# Fitting a nanobody to the helices of a Hymenobacter BLUF domain protein

The site on this BLUF domain protein from Hymenobacter posed a problem of mixed chemistry. It was mostly helical, with alanines and leucines lying among glutamates, a histidine and a glutamine, so a binder had to cover greasy surface while accommodating the polar groups beside it. Every structure and every effect on binding described here was computed from a model's assessment of the interface, and none was measured.

The target sequence: MHHLIYLSTPSHALTDAELGELLRSARARNAELNVTGMLFYGPGHFLQLLEGDELTLAALYEHIGQDARHHSLVKLADKAVVGRSFGDWAMAFRPLDPELFRYVHGYQPLEDVNLVNTGLSHADVMLLELLRTHLLGPQAD

The starting nanobody, 115 residues long: QVQLQESGGGLVQAGGSLRLSCAVSGITVSRYVMYWYRQAPGKQRELVAIIFTDGFTYYADSAKGRFTISRDNTKNTVYLQMDNLKPEDTAVYYCNAKRGTTSYWGQGTQVTVSS

Predicted complex (target, then binder):
């Protein structure tokens, strides 16, 4: 079991429709790859944790790196872990119209994510919480 | 019954080429992520190439630039084109199909590259 954490820059501020399509397509692909984790989105930033087989994650990371919806990828962690911390793959963000996502599988409001109870190491929780609060928070750039 | 059958292996001189085939029955290859692995004597099995369900390809560093994975959905077959072969490419090559937690393996085909 392996996990990978990266930060990247969206190519533009994504609309609710673009976020919904990203959620749908990525969730389907990750399920086929037996990849779990979470993608966080805020204006100007993607932050993602992926869990799965080491070689599958390496291939997926390269594939994701060719996605034109983002650039400037920075790998923050790439290591063996004891087990999965997430049951599936989900996406967390603040849509302009939250009603569009009320019944969408794999969506979480960004503020509802609780990383403490995931089984992640204390260091990994601190890293993700620091990045979520300082890069994906509600404040203006 | 799911079956993956590799073929096209053999003896080839260094610098030569081979094309491996993985004929698949019992599943539709376009719905699976398809892998080529290889295992040399006394070594761990290692990844060579992947083709994703959407057609994206990935190569291990040892294969990049020399090997090409492809898929023919009408023949339900996956290929590995191997060019500029080197003695270190000598191994048994395995086809593998994965979807979610499901995994199917072929029996392997021997590739031997002489100097």
């Amino acid at each position: 079991m392996h996990h990978l954490i990266y930060l990247s820059t969206p190519s533009h501020a994504l609309t609710d429709a673009e976020l919904g399509e990203l959620l749908r397509s990525a969730r389907a692909r990750n399920a086929e790859l037996n990849v779990t984790g979470m993608l966080f989105y805020g204006p100007g930033h993607f932050l993602q944790l992926l869990e799965g087989d080491e070689l599958t994650l390496a291939a997926l990371y390269e594939h994701i790196g060719q996605d034109a919806r983002h650039h400037s990828l920075v790998k923050l962690a790439d290591k063996a872990v004891v087990g999965r911390s997430f049951g599936d793959w989900a996406m967390a963000f603040r849509p302009l119209d939250p009603e569009l996502f009320r019944y969408v599988h794999g969506y979480q409001p960004l503020e509802d994510v609780n990383l403490v109870n995931t089984g992640l190491s204390h260091a990994d929780v601190m890293l993700l919480e620091l990045l979520r609060t300082h890069l994906l928070g509600p404040q203006a750039d | 019954q799911v079956q993956l059958q590799e073929s096209g292996g053999g003896l080839v001189q260094a610098g030569g080429s081979l094309r491996l085939s993985c004929a698949v029955s019992g599943i539709t290859v376009s719905r699976y992520v398809m892998y080529w692995y290889r295992q040399a004597p006394g070594k761990q099995r290692e990844l060579v190439a992947i083709i994703f369900t959407d057609g994206f390809t990935y190569y291990a560093d040892s294969a990049k630039g020399r090997f090409t994975i492809s898929r023919d959905n009408t023949k339900n077959t996956v290929y590995l084109q191997m060019d500029n072969l080197k003695p270190e490419d000598t191994a048994v090559y395995y086809c593998n199909a994965k979807r979610g937690t499901t995994s199917y393996w072929g029996q392997g085909t021997q590739v031997t590259v002489s100097s």

Residues are numbered sequentially along each chain, without an antibody numbering scheme. All edits were to the binder, each made on the best design so far.

## Asp54 to Glu

The first candidate changed Asp54 to Glu in CDR2, where the aspartate formed a salt bridge with target Arg29 and a hydrogen bond to target His63. Computationally, it bound less well than the starting design, which was kept. The model could not place the variant reliably. Since the charge was preserved, the extra methylene may have carried the carboxylate out of position.

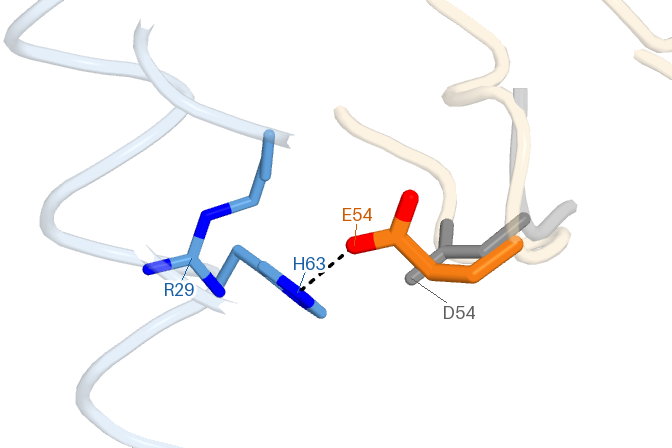
Binder Asp54 to Glu near target Arg29 and His63, with the old side chain gray, the new one orange and target residues blue, as in all the close-ups. These views use one predicted model apiece and draw its polar contacts as dashes; the text follows the consensus of the predictions, so the two can differ.

## Phe52 to Met

Phe52, also in CDR2, lay against target Leu33, Ala59 and His63, and was changed to Met. The predicted affinity came out ahead of the starting design, and Met52 was carried forward. Methionine kept the contacts with Ala59 and His63 but not Leu33, and binder Lys64 lost its salt bridge to target Glu62. Those losses do not explain a gain, though a flexible chain may have settled between the helices more easily than a rigid ring.

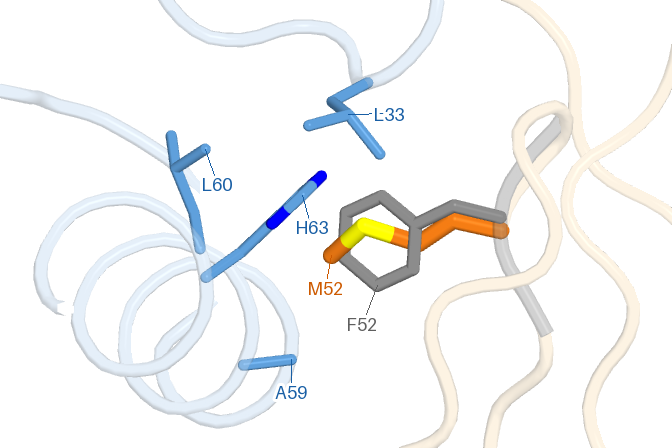
Binder Phe52 to Met among target Leu33, Ala59, Leu60 and His63.

## Gly100 to Asn

Next came Gly100 to Asn in CDR3, where the glycine made a main-chain hydrogen bond to the backbone of target Glu32. Relative to the best design so far, the edit greatly weakened the predicted association and was dropped. No dependable binding geometry emerged. Such a close backbone approach may have left no room for a side chain, or required a conformation that glycine adopts most easily.

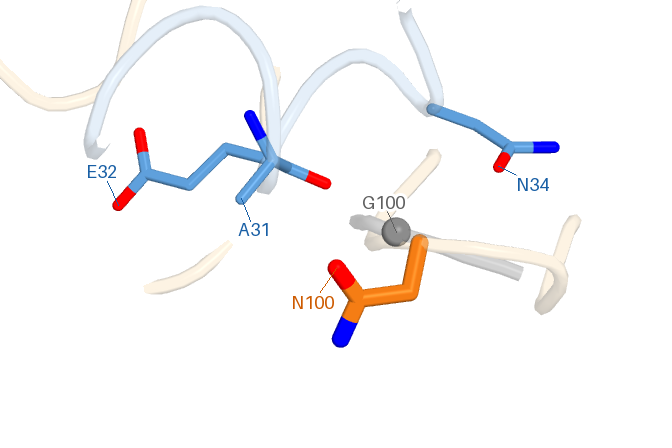
Binder Gly100 to Asn beside target Ala31, Glu32 and Asn34.

## Asp54 to Leu

In the Met52 design, binder Asp54 hydrogen-bonded to target His63, and this candidate replaced it with Leu. It was predicted to stick far worse than the best design so far, and its placement was uncertain. Leucine has roughly the shape of aspartate but cannot accept a hydrogen bond, so the histidine probably lost its partner.

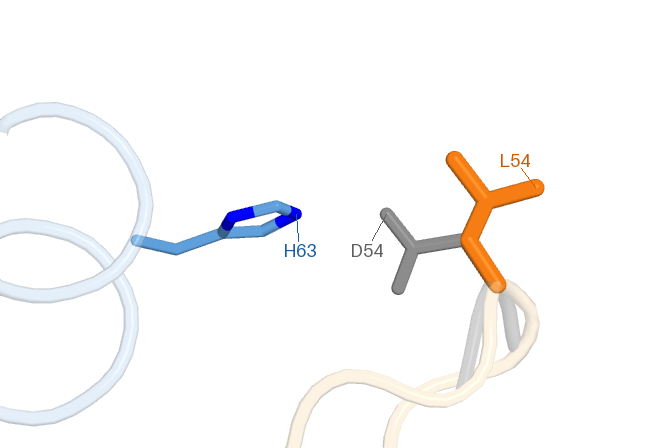
Binder Asp54 to Leu near target His63, with the variant overlaid on the earlier design's pose.

## Tyr58 to Leu

Consider Tyr58 to Leu, at a CDR2 position whose ring covered target Ala58, Ala59 and Glu62. It made modelled binding much worse than in the best design so far, and left no trustworthy complex to inspect. Adjacent alanines offer a low, flat stretch of helix, which a broad ring probably covered better than a short, branched chain could.

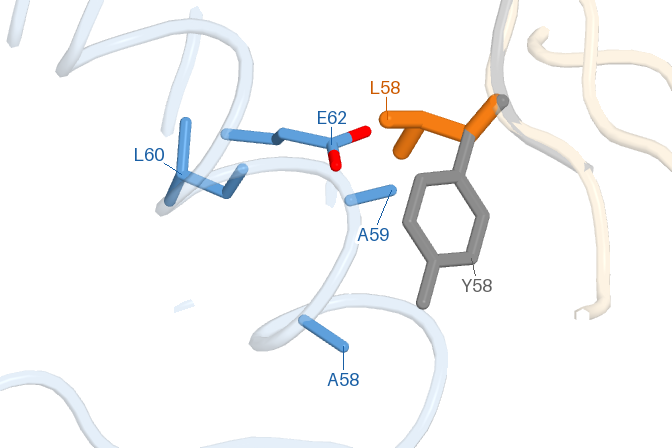
Binder Tyr58 to Leu, superposed on the earlier design's pose, with target Ala58, Ala59, Leu60 and Glu62.

## Val33 to Lys

Val33 in CDR1 made a hydrophobic contact with target Leu33 and was changed to Lys. Computationally, this candidate bound far less well than the best design so far, with no settled position on the target. Although target Glu32 was nearby, the likely cost was forcing a long, charged side chain into a small nonpolar space.

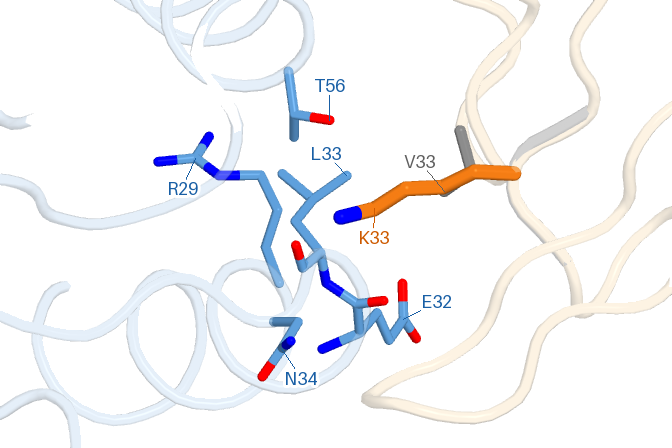
Binder Val33 to Lys, overlaid on the earlier design's pose, with target Arg29, Glu32, Leu33, Asn34 and Thr56.

## Met52 to Leu

Binder Met52, resting against target Ala59 and His63, was changed to Leu. The predicted affinity fell behind that of the best design so far, so methionine stayed. The model was unsure how this variant docked. Greasiness alone seemed insufficient: leucine's branch, like the original phenylalanine ring, may have fitted less comfortably than an unbranched chain.

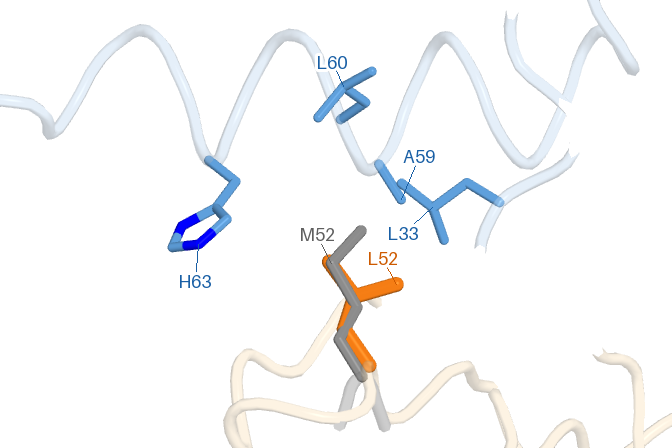
Binder Met52 to Leu among target Leu33, Ala59, Leu60 and His63.

## Phe56 to Asn

This candidate changed Phe56 to Asn in CDR2, where the ring lay across target Glu62, His63 and Gln66. Compared with the best design so far, the computed association weakened sharply, and no convincing arrangement was found. All three neighbours are polar, but their methylenes and the histidine ring offer surface for packing, which a small amide probably could not cover.

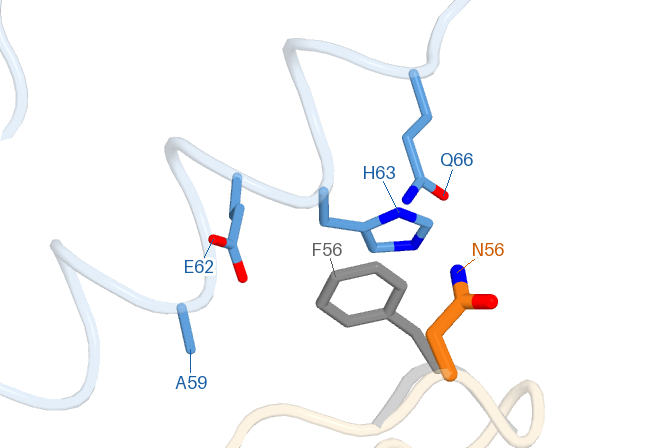
Binder Phe56 to Asn, superposed on the earlier design's pose, with target Ala59, Glu62, His63 and Gln66.

## Tyr35 to Leu

Tyr35 in CDR1 hydrogen-bonded to target Thr56 in the Met52 design, and was replaced with Leu. This binder was expected to hold the target much more poorly than the best design so far. Its orientation could not be established. Leucine removed both the hydroxyl and the ring, so the lost hydrogen bond and the lost bulk were both plausible causes.

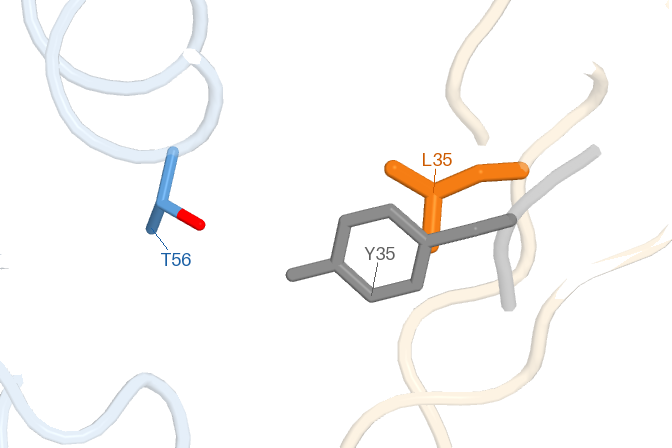
Binder Tyr35 to Leu near target Thr56.

## Thr53 to Val

Take Thr53 to Val, in CDR2, where the threonine hydrogen-bonded to target Glu32. The edit improved predicted binding over the best design so far and was carried forward with Met52. Valine, nearly identical in shape, now made a packing contact with Glu32, and binder Met52 gained contact with target Leu33. The hydrogen bond may have been worth little in competition with water, while the added methyl perhaps let the loop seat more snugly.

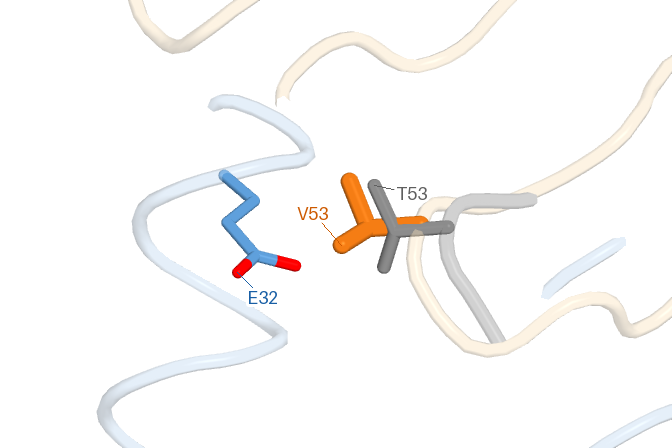
Binder Thr53 to Val beside target Glu32.

## Asp54 to Glu, alongside Met52 and Val53

Asp54 to Glu was tried in this new background, where the aspartate still hydrogen-bonded to target His63. Computationally, the candidate bound far less well than the best design so far, and again could not be positioned with any certainty. The same result in two backgrounds suggested that the reach of the carboxylate mattered.

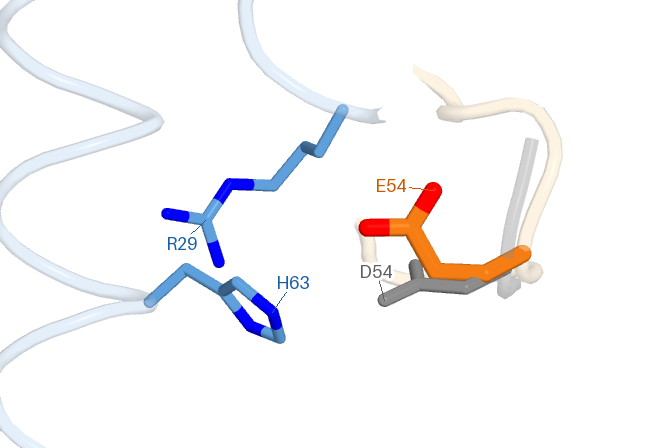
Binder Asp54 to Glu near target Arg29 and His63.

## Asp54 to Asn

Asp54 to Asn kept the length of the side chain that met target His63 but removed its charge. The predicted affinity came out far behind the best design so far, without a reliable model of the complex. An amide can still hydrogen-bond, so this result, with those for glutamate and leucine, implied that the position needed both short reach and negative charge.

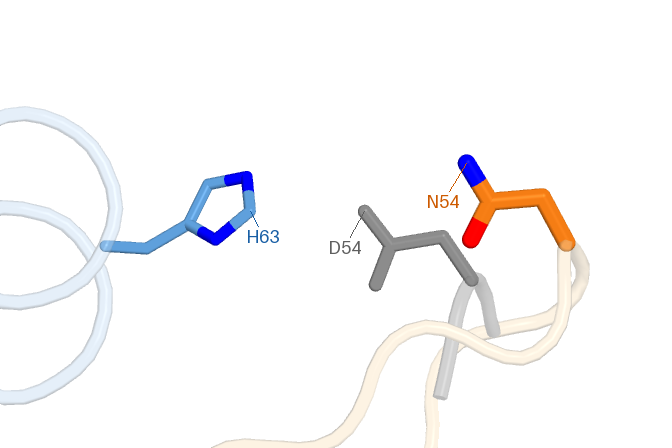
Binder Asp54 to Asn near target His63.

## Tyr58 to Phe

Tyr58 to Phe removed only the hydroxyl from the binder ring covering target Ala58, Ala59 and Glu62. Relative to the best design so far, it weakened the predicted association, and tyrosine was retained. Phenylalanine touched the same three residues, so the contacts did not explain the loss. The ring apparently did much of the work, with the hydroxyl perhaps contributing through polar surroundings or water.

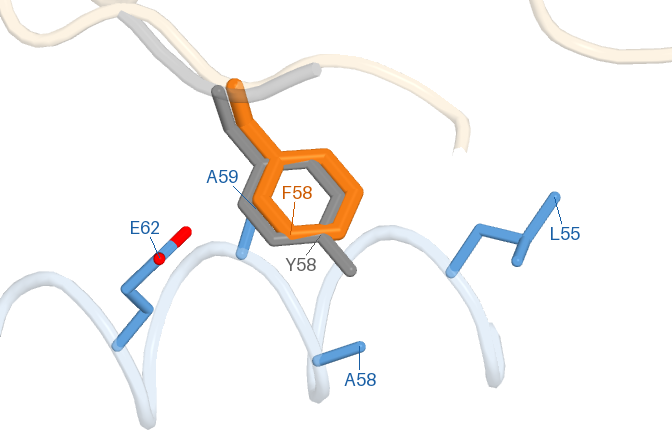
Binder Tyr58 to Phe against target Leu55, Ala58, Ala59 and Glu62.

## Gly100 to Asn, alongside Met52 and Val53

Gly100 to Asn was also tried with Val53 present, the glycine still bonded to the main chain of target Glu32. The variant was predicted to stick far worse than the best design so far, and its docking remained unresolved. The change in CDR2 had apparently done nothing to ease the constraint on CDR3.

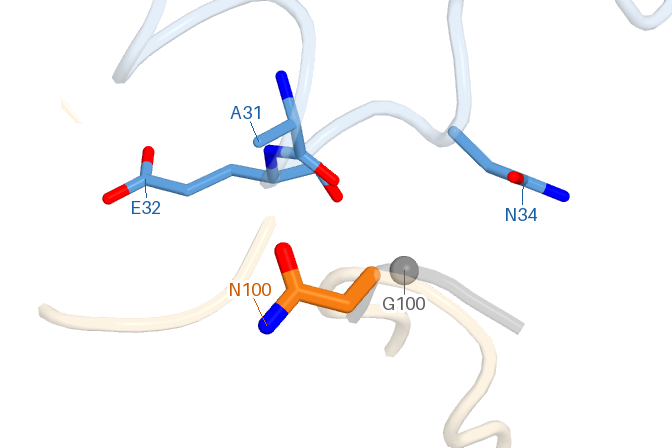
Binder Gly100 to Asn beside target Ala31, Glu32 and Asn34.

## Arg99 to Trp

Consider Arg99 to Trp, at a CDR3 position that formed a salt bridge with target Glu32. It improved modelled binding over the best design so far, and Trp99 joined Met52 and Val53. The indole lay against target Ala31 and Glu32, and binder Val33 gained a contact with Glu32. An exposed salt bridge often earns little after desolvation, so covering this stretch of helix with a large ring was probably the better trade.

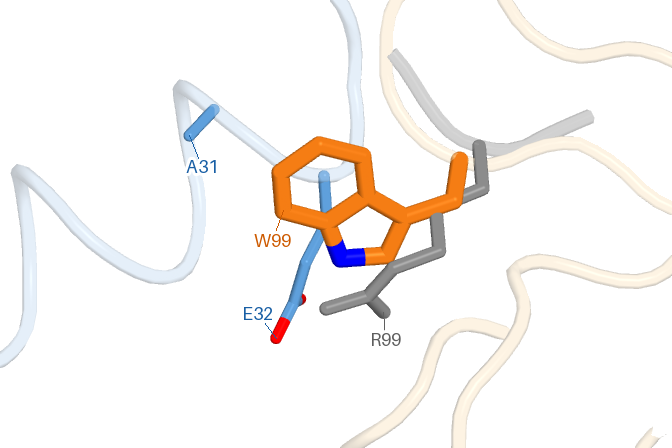
Binder Arg99 to Trp against target Ala31 and Glu32.

## Gly100 to Asp

With Trp99 in place, binder Gly100 made main-chain hydrogen bonds to both Ala31 and Glu32 of the target, and this candidate changed it to Asp. Computationally, it bound much less well than the best design so far, and no credible placement emerged. As with asparagine, crowding or backbone strain was the likely cause, perhaps compounded by repulsion from Glu32.

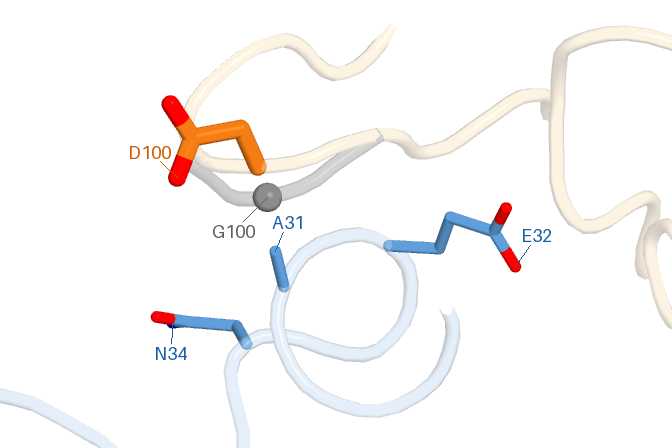
Binder Gly100 to Asp, overlaid on the earlier design's pose, with target Ala31, Glu32 and Asn34.

## Tyr58 to Leu, alongside Met52, Val53 and Trp99

Tyr58 to Leu was tried in the Trp99 design, where the tyrosine still covered target Ala58, Ala59 and Glu62. The predicted affinity came out far behind the best design so far, and the binding mode was again uncertain. The gains elsewhere apparently could not make up for losing this ring.

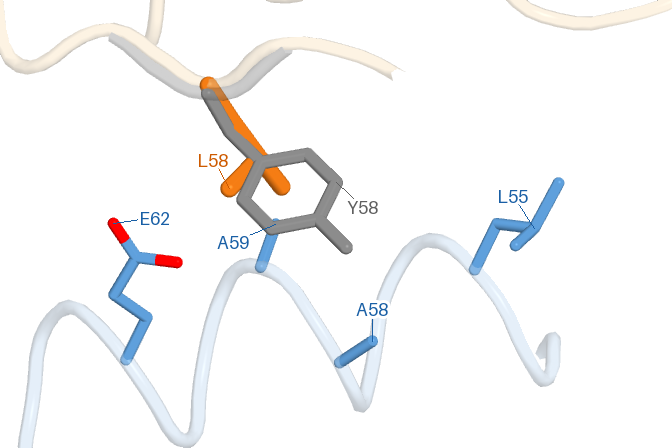
Binder Tyr58 to Leu, superposed on the earlier design's pose, with target Leu55, Ala58, Ala59 and Glu62.

## The resulting design and what the target wants

The best design overall carried Phe52 to Met, Thr53 to Val and Arg99 to Trp. It was predicted to bind far better than the starting nanobody, with a confidently modelled interface.

Its sequence: QVQLQESGGGLVQAGGSLRLSCAVSGITVSRYVMYWYRQAPGKQRELVAIIMVDGFTYYADSAKGRFTISRDNTKNTVYLQMDNLKPEDTAVYYCNAKWGTTSYWGQGTQVTVSS

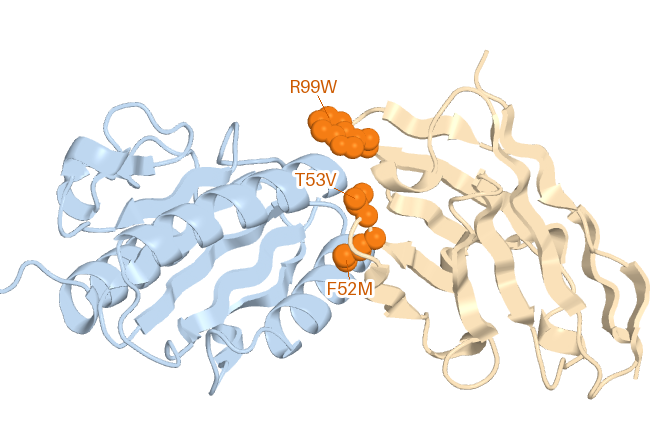
The whole final complex, with the target pale blue, the binder pale orange and the side chains that differ from the start as orange spheres.

Along the target helix running from Leu55 to Gln66, the predictions favored broad aromatic cover: binder Tyr58, hydroxyl included, over Ala58, Ala59 and Glu62, and binder Phe56 over Glu62, His63 and Gln66. Between the helices they favored flexible Met52, reaching target Leu33, Ala59 and His63, and small, nonpolar Val33 against target Leu33. Framework Leu47 touched target Leu55 but was never varied. Binder Tyr35 was preferred to leucine, although its hydrogen bond to Thr56 did not appear in the final interface.

Around target Ala31 and Glu32, the predictions favored packing by Val53 and Trp99 over a side-chain hydrogen bond or salt bridge. The polar features worth preserving were the short carboxylate of binder Asp54 at target His63 and the backbone bonds of binder Gly100. They argued against lengthening or neutralizing Asp54, adding a side chain at 100, putting lysine at 33 or leucine at 52, and trading the interface rings for smaller residues.